The target was HslJ, a heat shock protein from Escherichia coli. The site bound by the nanobody designs consisted of several loops, rich in methionine and cysteine, and an adjoining helical stretch.

Target sequence: MKKVAAFVALSLLMAGCVSNDKIAVTPEQLQHHRFVLESVNGKPVTSDKNPPEISFGEKMMISGSMCNRFSGEGKLSNGELTAKGLAMTRMMCANPQLNELDNTISEMLKEGAQVDLTANQLTLATAKQTLTYKLADLMN

Starting nanobody: QLQLVESGGGLVQAGGSLRLSCTASGSAYKMGWFRQGPGKEREFVAVITVSEGTTYYVDSVKGRFTISRDNAKNTLYLQMNSLKSEDTAVYYCAAALPGQLYFDYWGKGTRVTVSS

This is the structural model for those sequences.
């Protein structure tokens, strides 16, 4: 009788649409690409010579760097990327923000990060942290 | 080869102050302090750029520690105030030259013990 009933029906449709929003990024969309870190929580990353990066290979093998190079087996399930026990080198960077990012990526992937991929942007997000990467060619 | 020699470590009561020094045999781009506590990995404490004097601190020491440099003496300092037992560690001076991604030059360290 009133517009209230229409809002309830619309709410049910939105719930259905939200469920379909969970169709997640696939391994094939990530593999064989290199992504370069642009920002952390919206703040630009200042790295001029060896920008932080992440790449995905066969069987979702993860490789990349912040301060240190890291690698490990990733698992992508329902739009969530995990990697427990990333192997990481142990250098001390002259750029202290990069040292902090080693812990950030390790903790995010241990906890599980939500993955979003557009045409040229990869986002890894948890409740505490958001990393935004730009797609880069392997032959830059 | 750049050489770094720390001094000024010792035993101090909690709440006290201590000043560490590090004399460098040559010029660097960045200099910093790291520390390694009992049973812990080495951790970053503070860094300063030699030319600009720009500083960065780990959160646990902000407001208590001050990194500084005396250009005439080619000496790096760490003023440590309001010391806590958690600050007990071997403190290392480190340096990086222009274009280096890592701190490649390290002193032998100086021990700081904070007693309750």
């Amino acid at each position: 009788m009133k517009k209230v009933a229409a809002f309830v029906a619309l709410s049910l449709l939105m719930a259905g649409c939200v469920s379909n929003d969970k169709i997640a990024v696939t391994p094939e969309q990530l593999q064989h690409h290199r992504f370069v870190l642009e920002s952390v929580n919206g703040k630009p990353v200042t790295s001029d010579k060896n920008p932080p990066e992440i790449s995905f290979g066969e069987k979702m093998m993860i490789s990349g760097s912040m301060c240190n190079r890291f690698s490990g087996e990733g698992k992508l399930s329902n739009g969530e990327l995990t990697a427990k026990g990333l192997a990481m080198t142990r250098m001390m960077c002259a750029n202290p923000q990069l040292n902090e990012l080693d812990n950030t990526i390790s903790e995010m992937l241990k906890e599980g990060a939500q993955v979003d991929l557009t045409a040229n942007q990869l986002t890894l997000a948890t409740a505490k942290q958001t990393l935004t990467y730009k797609l880069a060619d392997l032959m830059n | 080869q750049l050489q770094l020699v720390e001094s000024g470590g010792g035993l101090v009561q909690a709440g006290g102050s201590l000043r560490l020094s590090c004399t460098a045999s040559g010029s660097a781009y960045k200099m910093g302090w790291f520390r390694q506590g009992p049973g812990k990995e080495r951790e970053f404490v503070a860094v300063i750029t030699v030319s600009e004097g720009t500083t960065y601190y780990v959160d646990s020491v902000k407001g208590r520690f001050t990194i500084s440099r005396d250009n005439a003496k080619n000496t790096l300092y760490l003023q440590m105030n309001s010391l806590k037992s958690e600050d007990t560690a071997v403190y290392y001076c480190a340096a990086a030259l222009p274009g280096q991604l890592y701190f490649d030059y390290w002193g032998k360290g100086t021990r700081v013990t904070v007693s309750s």

All structures, and all verdicts on whether binding rose, fell or held, came from computation rather than measurement. Residues are numbered sequentially along each chain, not by an antibody convention, and all substitutions were in the binder.

In the starting model, binder Leu101 and Phe103 formed backbone-to-backbone hydrogen bonds with target Ala94 and Met92, respectively. Between them, binder Tyr102 lay against target Cys67, Met91, Met92 and Cys93. The nanobody's Phe34, Arg42 and Trp106 surrounded target Met92, its Phe44, Val47 and Tyr56 met target Pro96, and its Glu41 formed a salt bridge with target Arg90. Each variant was built from, and compared with, the best design up to that point, called the incumbent.

Tyr56→Val/Phe103→Met was predicted to bind more tightly than the starting design and became the incumbent. Val56 still touched target Pro96 but gave up the tyrosine's contact with target Gln97 and its hydrogen bond to target Glu100. Met103 kept the backbone bond to target Met92 and rested on Ala94 of the same loop. A flexible side chain may fit there better than a ring, although this variant did not separate the two substitutions.

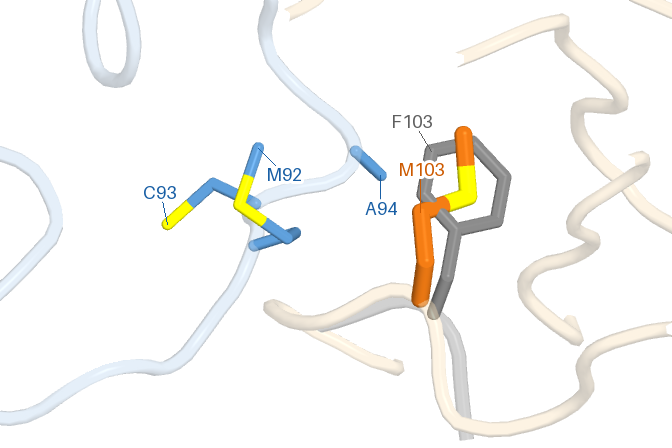
Phe103→Met beside target Met92, Cys93 and Ala94, with the old side chain gray, the new one orange and target residues blue. Dashes in these pictures mark polar contacts in a single prediction; the text follows the consensus of the predictions, so the two can differ.

Lys30→Ser scored slightly above the incumbent and was kept. Serine preserved the hydrogen bond to the backbone of target Ala94 without the lysine's packing there, suggesting that a short polar group was sufficient. Nearby contacts also shifted, with binder Thr49 reaching target Pro96 and binder Phe44 moving from that proline to target Asn99.

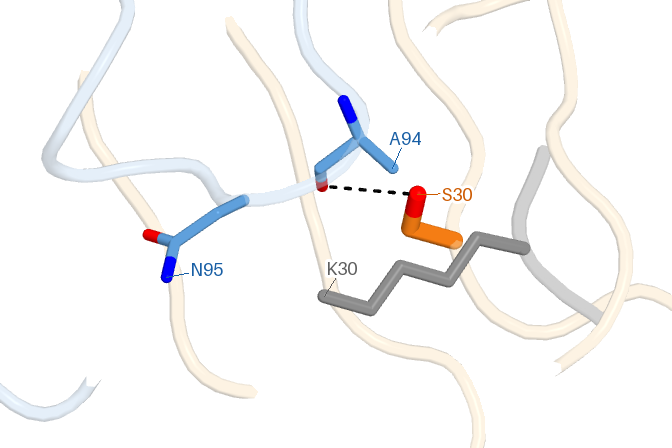
Lys30→Ser with target Ala94 and Asn95.

With Tyr102→Val/Met103→Trp, predicted affinity decreased sharply, and the binder could not be placed reliably. The replaced residues had together covered target Met91 through Ala94. Lost aromatic surface at the first position or excess bulk at the second could have been responsible.

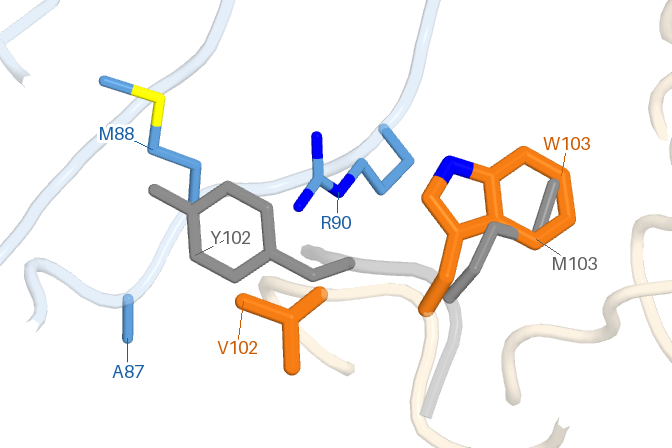
Tyr102→Val/Met103→Trp with target Ala87, Met88 and Arg90.

Leu101→Lys/Met103→Phe ranked worse than the incumbent. Lys101 gained hydrogen bonds to the backbone of target Met66 and Cys67, but Phe103 lacked the backbone bond to target Met92, and the salt bridge from binder Glu41 to target Arg90 disappeared. The new polar contacts apparently did not repay these losses.

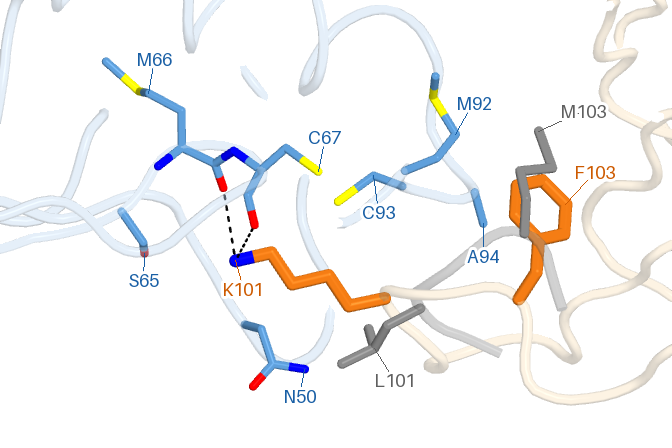
Leu101→Lys/Met103→Phe among target Asn50, Met66, Cys67 and Met92 to Ala94.

Leu101→Val was predicted to bind more weakly. Valine retained the backbone bond to target Ala94 but no longer reached target Asn50, and binder Ser30 lost its hydrogen bond to the same alanine. The shorter side chain probably filled this part of the site less well.

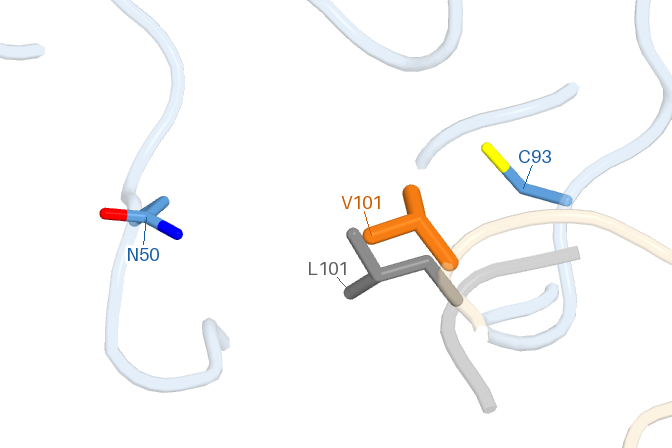
Leu101→Val near target Asn50 and Cys93.

Val47→Trp/Met103→Tyr scored far below the incumbent and gave no dependable model of the complex. Binder Val47 had rested on target Pro96, and binder Met103 on target Met92 through Ala94. Large rings may have crowded either spot.

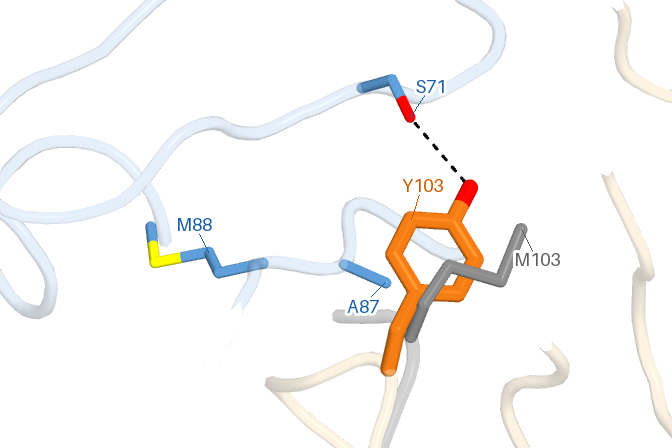
Met103→Tyr with target Ser71, Ala87 and Met88.

Gln100→Ser/Tyr102→Asp was predicted to be very harmful, leaving the binding geometry uncertain. Binder Gln100 had only grazed target Ala94, whereas the tyrosine had covered target Met91, Met92 and Cys93. A small, charged aspartate facing these nonpolar residues was the likelier cause, though it was not tested alone.

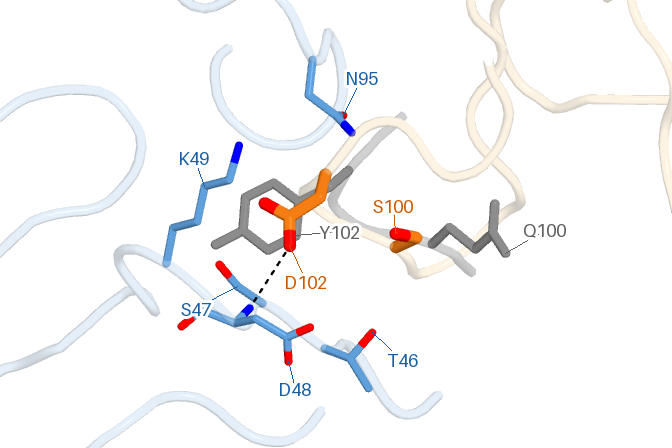
Gln100→Ser/Tyr102→Asp with target Thr46 to Lys49 and Asn95.

Leu101→Lys, made alone, increased predicted affinity and was carried forward. Lysine kept the backbone bond to target Ala94 and the contact with target Asn50, and also lay against target Cys93, plausibly through its long aliphatic stem. Because the earlier Leu101→Lys/Met103→Phe variant came from the same incumbent, its decline could now be traced to phenylalanine at binder position 103.

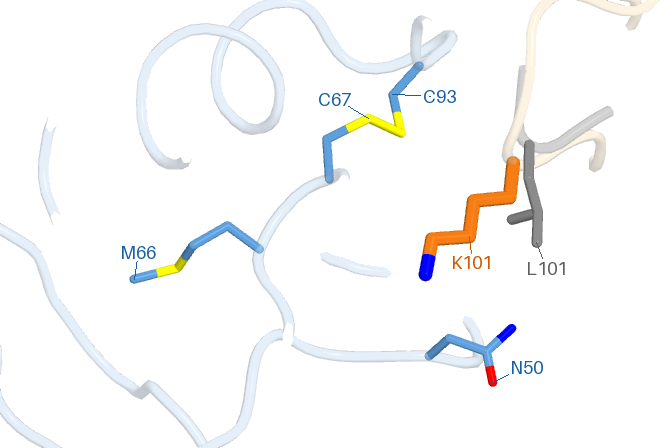
Leu101→Lys beside target Asn50, Met66, Cys67 and Cys93.

Val47→Leu/Met103→Leu ranked far worse, with no trustworthy placement on the target. Both original side chains had touched target Met92, and the valine also met target Pro96. Since the replacements were still hydrophobic, shape probably mattered at one or both positions.

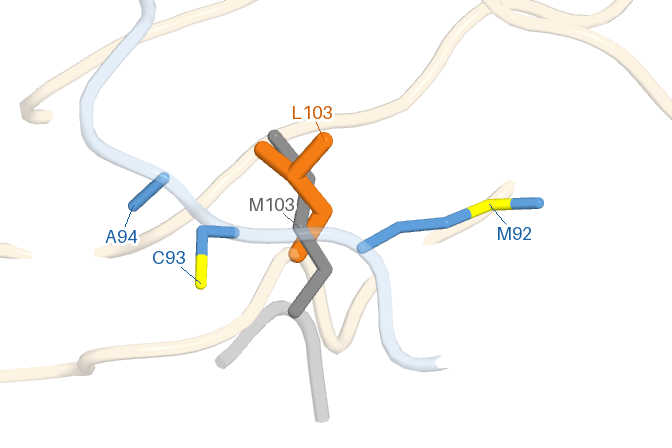
Met103→Leu next to target Met92, Cys93 and Ala94.

Pro98→Glu/Lys101→Phe was predicted to bind much more weakly, and its contacts could not be assigned with confidence. Binder Lys101 had touched target Asn50 and Cys93, while binder Pro98 had no persistent partner. Proline can nevertheless hold a binding loop in shape, so either substitution might have been at fault.

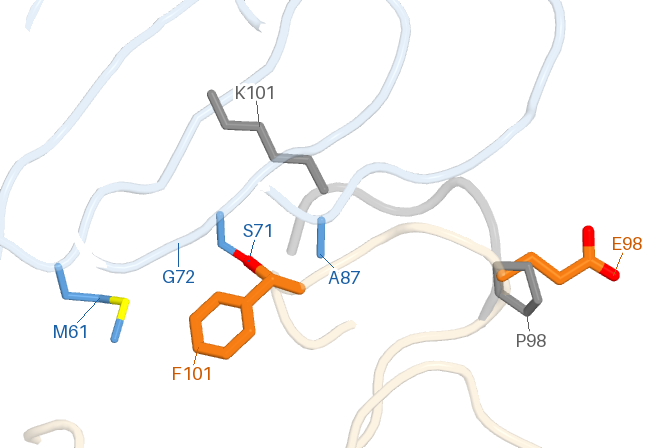
Pro98→Glu/Lys101→Phe with target Met61, Ser71, Gly72 and Ala87.

Val47→Asn scored about level with the incumbent and was not adopted. Asparagine maintained the contacts with target Met92 and Pro96 and added a hydrogen bond to target Asn99. The cost of burying a polar amide may have cancelled the value of that bond.

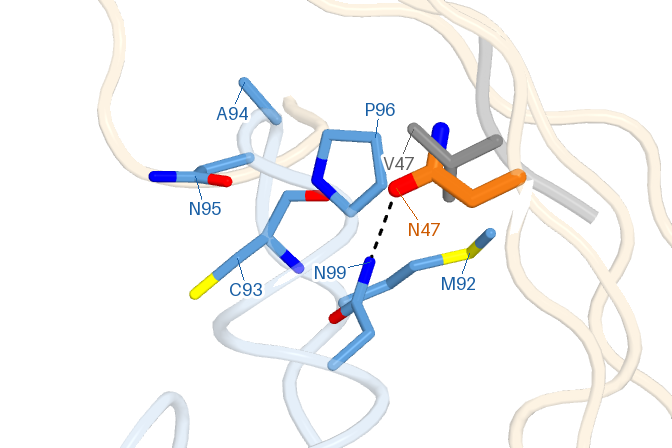
Val47→Asn among target Met92, Pro96 and Asn99.

Tyr29→Glu was predicted to be harmless but brought no gain, so the incumbent stood. The tyrosine had leaned on target Ala94, and glutamate found no lasting contact. This packing therefore appeared dispensable.

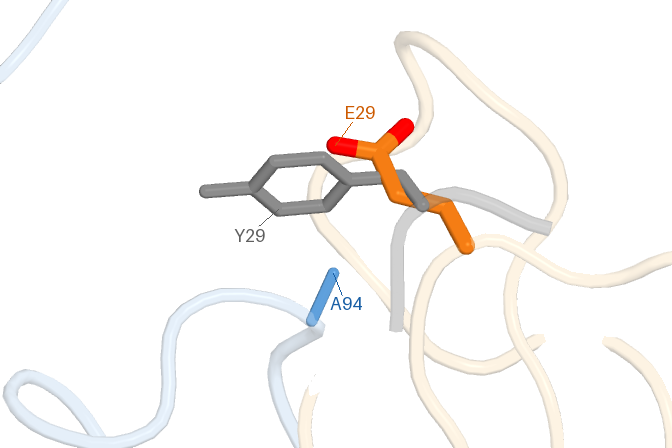
Tyr29→Glu with target Ala94.

After Tyr102→Asn, predicted affinity fell steeply. Asparagine still touched target Met91 but not target Cys93. A small polar amide was probably a poor replacement for a ring against these sulfur-containing side chains.

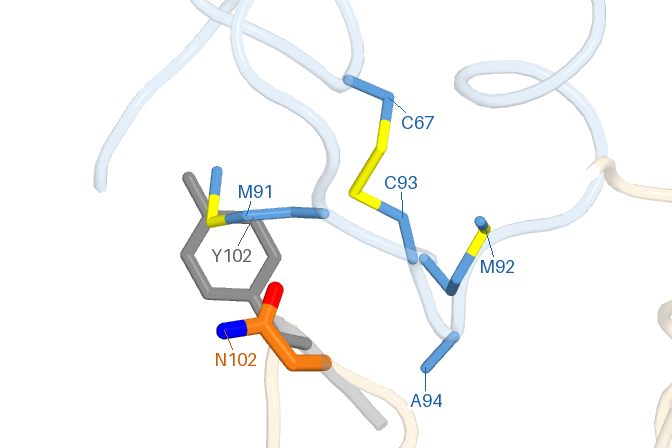
Tyr102→Asn beside target Cys67 and Met91 to Ala94.

Tyr102→Leu ranked about the same as the incumbent, which was retained. Like asparagine, leucine touched target Met91 and lost target Cys93, so that loss alone could not explain the preceding result. The comparison suggested that binder position 102 needed hydrophobic bulk more than a ring or a hydroxyl.

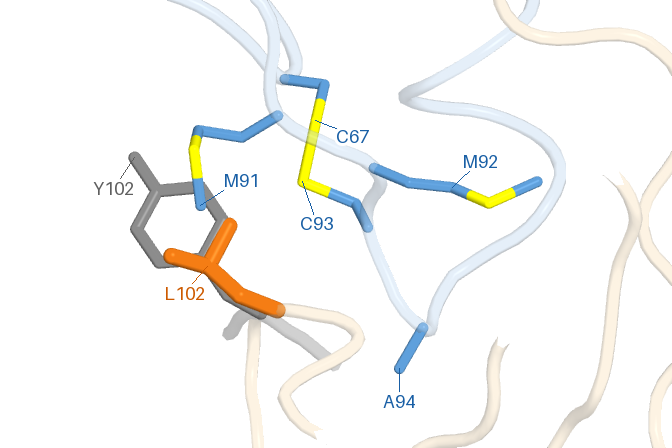
Tyr102→Leu beside target Cys67 and Met91 to Ala94.

Tyr29→Phe left predicted binding essentially unchanged and was not kept. Phenylalanine rested on target Ala94 as tyrosine had. Together with the glutamate result, this indicated a tolerant position where neither the hydroxyl nor the ring contributed much.

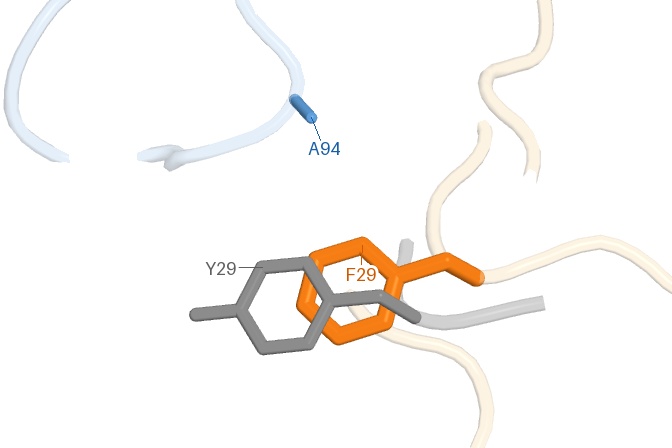
Tyr29→Phe with target Ala94.

Tyr29→Glu/Lys101→Phe scored above the incumbent and replaced it. Phe101 preserved the backbone bond to target Ala94 and the contacts with target Asn50 and Cys93, while extending to target Leu98. Glu29 again had no stable partner and had been neutral alone, so the gain most likely came from the ring's added hydrophobic packing. By inference, the earlier decline of Pro98→Glu/Lys101→Phe owed more to replacing the proline.

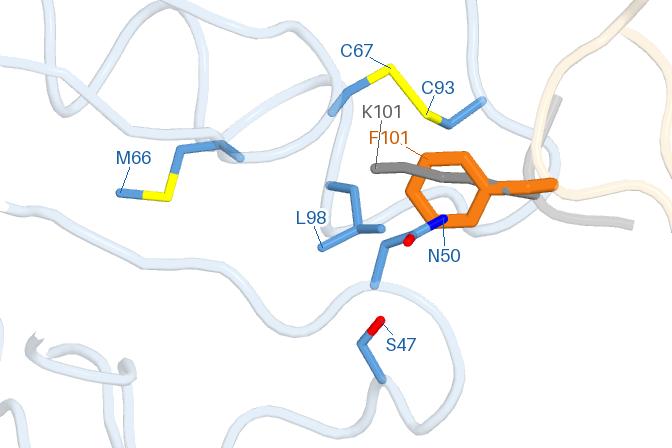
Lys101→Phe among target Asn50, Cys67, Cys93 and Leu98.

Val56→Tyr/Phe101→Pro was predicted to be severely harmful, and no reliable complex emerged. Binder Val56 had touched target Pro96 and Glu100, but tyrosine had been accommodated there in the starting design. Proline was the stronger suspect, because it removed the ring and has no amide hydrogen, which could disrupt backbone pairing with target Ala94.

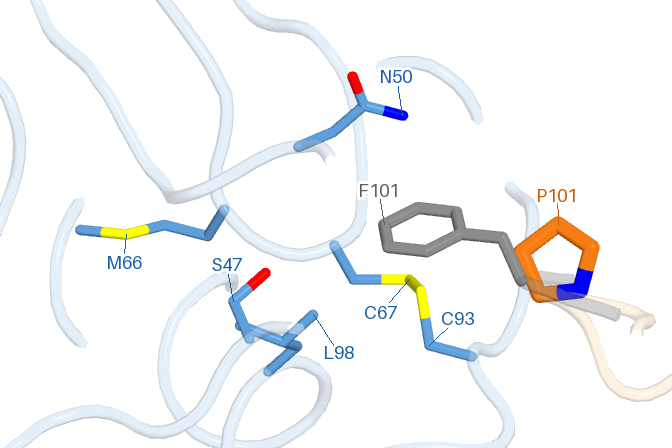
Phe101→Pro among target Asn50, Cys67, Cys93 and Leu98.

Phe101→Leu ranked far worse than the incumbent. The backbone bond to target Ala94 survived, but packing against target Asn50, Cys93 and Leu98 was lost, and contacts gained elsewhere did not compensate. This single reversion supported the view that the ring's fit mattered beyond the backbone pairing.

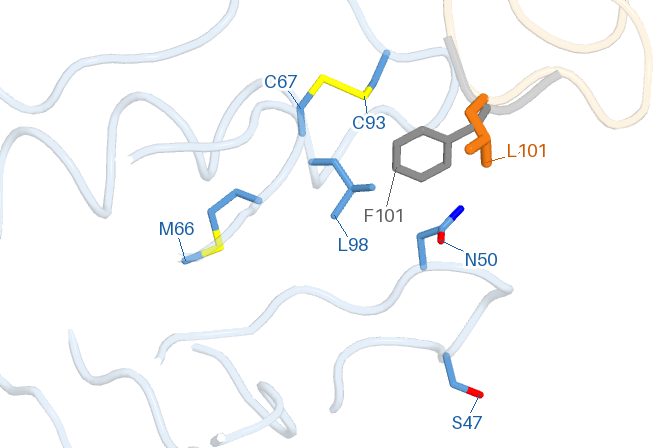
Phe101→Leu among target Asn50, Cys67, Cys93 and Leu98.

Met103→Ile/Asp104→Pro greatly decreased predicted affinity and left the binder without a well-defined position. Binder Met103 had both packed against and hydrogen-bonded to target Met92, whereas binder Asp104 had only brushed target Met91. Branching close to the backbone, a neighboring proline, or both may have distorted the paired segment.

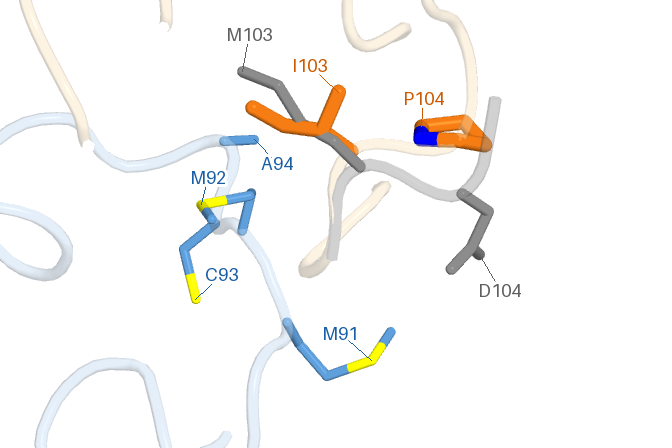
Met103→Ile/Asp104→Pro alongside target Met91 to Ala94.

The best design overall carried Tyr29→Glu/Lys30→Ser/Tyr56→Val/Leu101→Phe/Phe103→Met. It ranked far better than the starting nanobody, and its interface was predicted with moderate confidence.

Final sequence: QLQLVESGGGLVQAGGSLRLSCTASGSAESMGWFRQGPGKEREFVAVITVSEGTTVYVDSVKGRFTISRDNAKNTLYLQMNSLKSEDTAVYYCAAALPGQFYMDYWGKGTRVTVSS

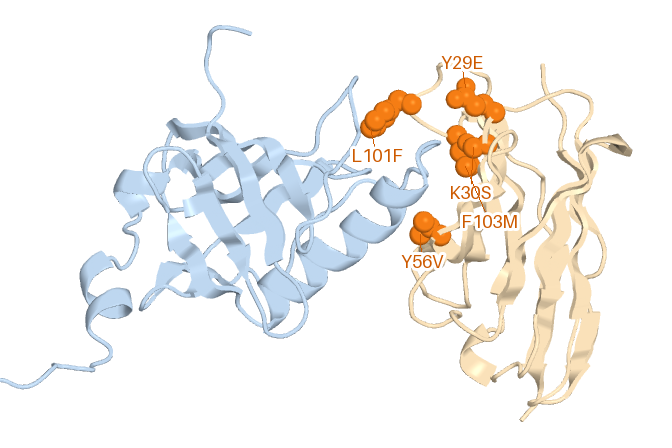
The whole final complex, with the target pale blue, the binder pale orange and side chains that differ from the start as orange spheres.

The predictions favored a binder whose positions 101 to 103 ran along target Met91 to Ala94, anchored by backbone hydrogen bonds to target Ala94 and Met92. Binder position 101 did best with phenylalanine, which reached target Asn50, Cys93 and Leu98, followed by lysine, leucine and valine. Position 102 called for a sizeable hydrophobic side chain, tyrosine or leucine, against target Met91. At position 103, flexible, unbranched methionine was preferred to phenylalanine; other replacements there fared badly, but were tried only alongside a second substitution.

Around this core, the favored design had Ser30 bonded to the backbone of target Ala94, compact residues at binder positions 47 and 56 against target Pro96, and salt bridges from binder Glu41 and Lys62 to target Arg90 and Glu100, respectively, although the bridges were never tested directly. Binder position 29 was permissive. The predictions argued against small polar residues at binder position 102 and shorter aliphatic ones at 101. More tentatively, since the evidence came from paired substitutions, they disfavored enlarging binder position 47, removing binder Pro98, or placing proline in or beside the segment that paired with the target's backbone.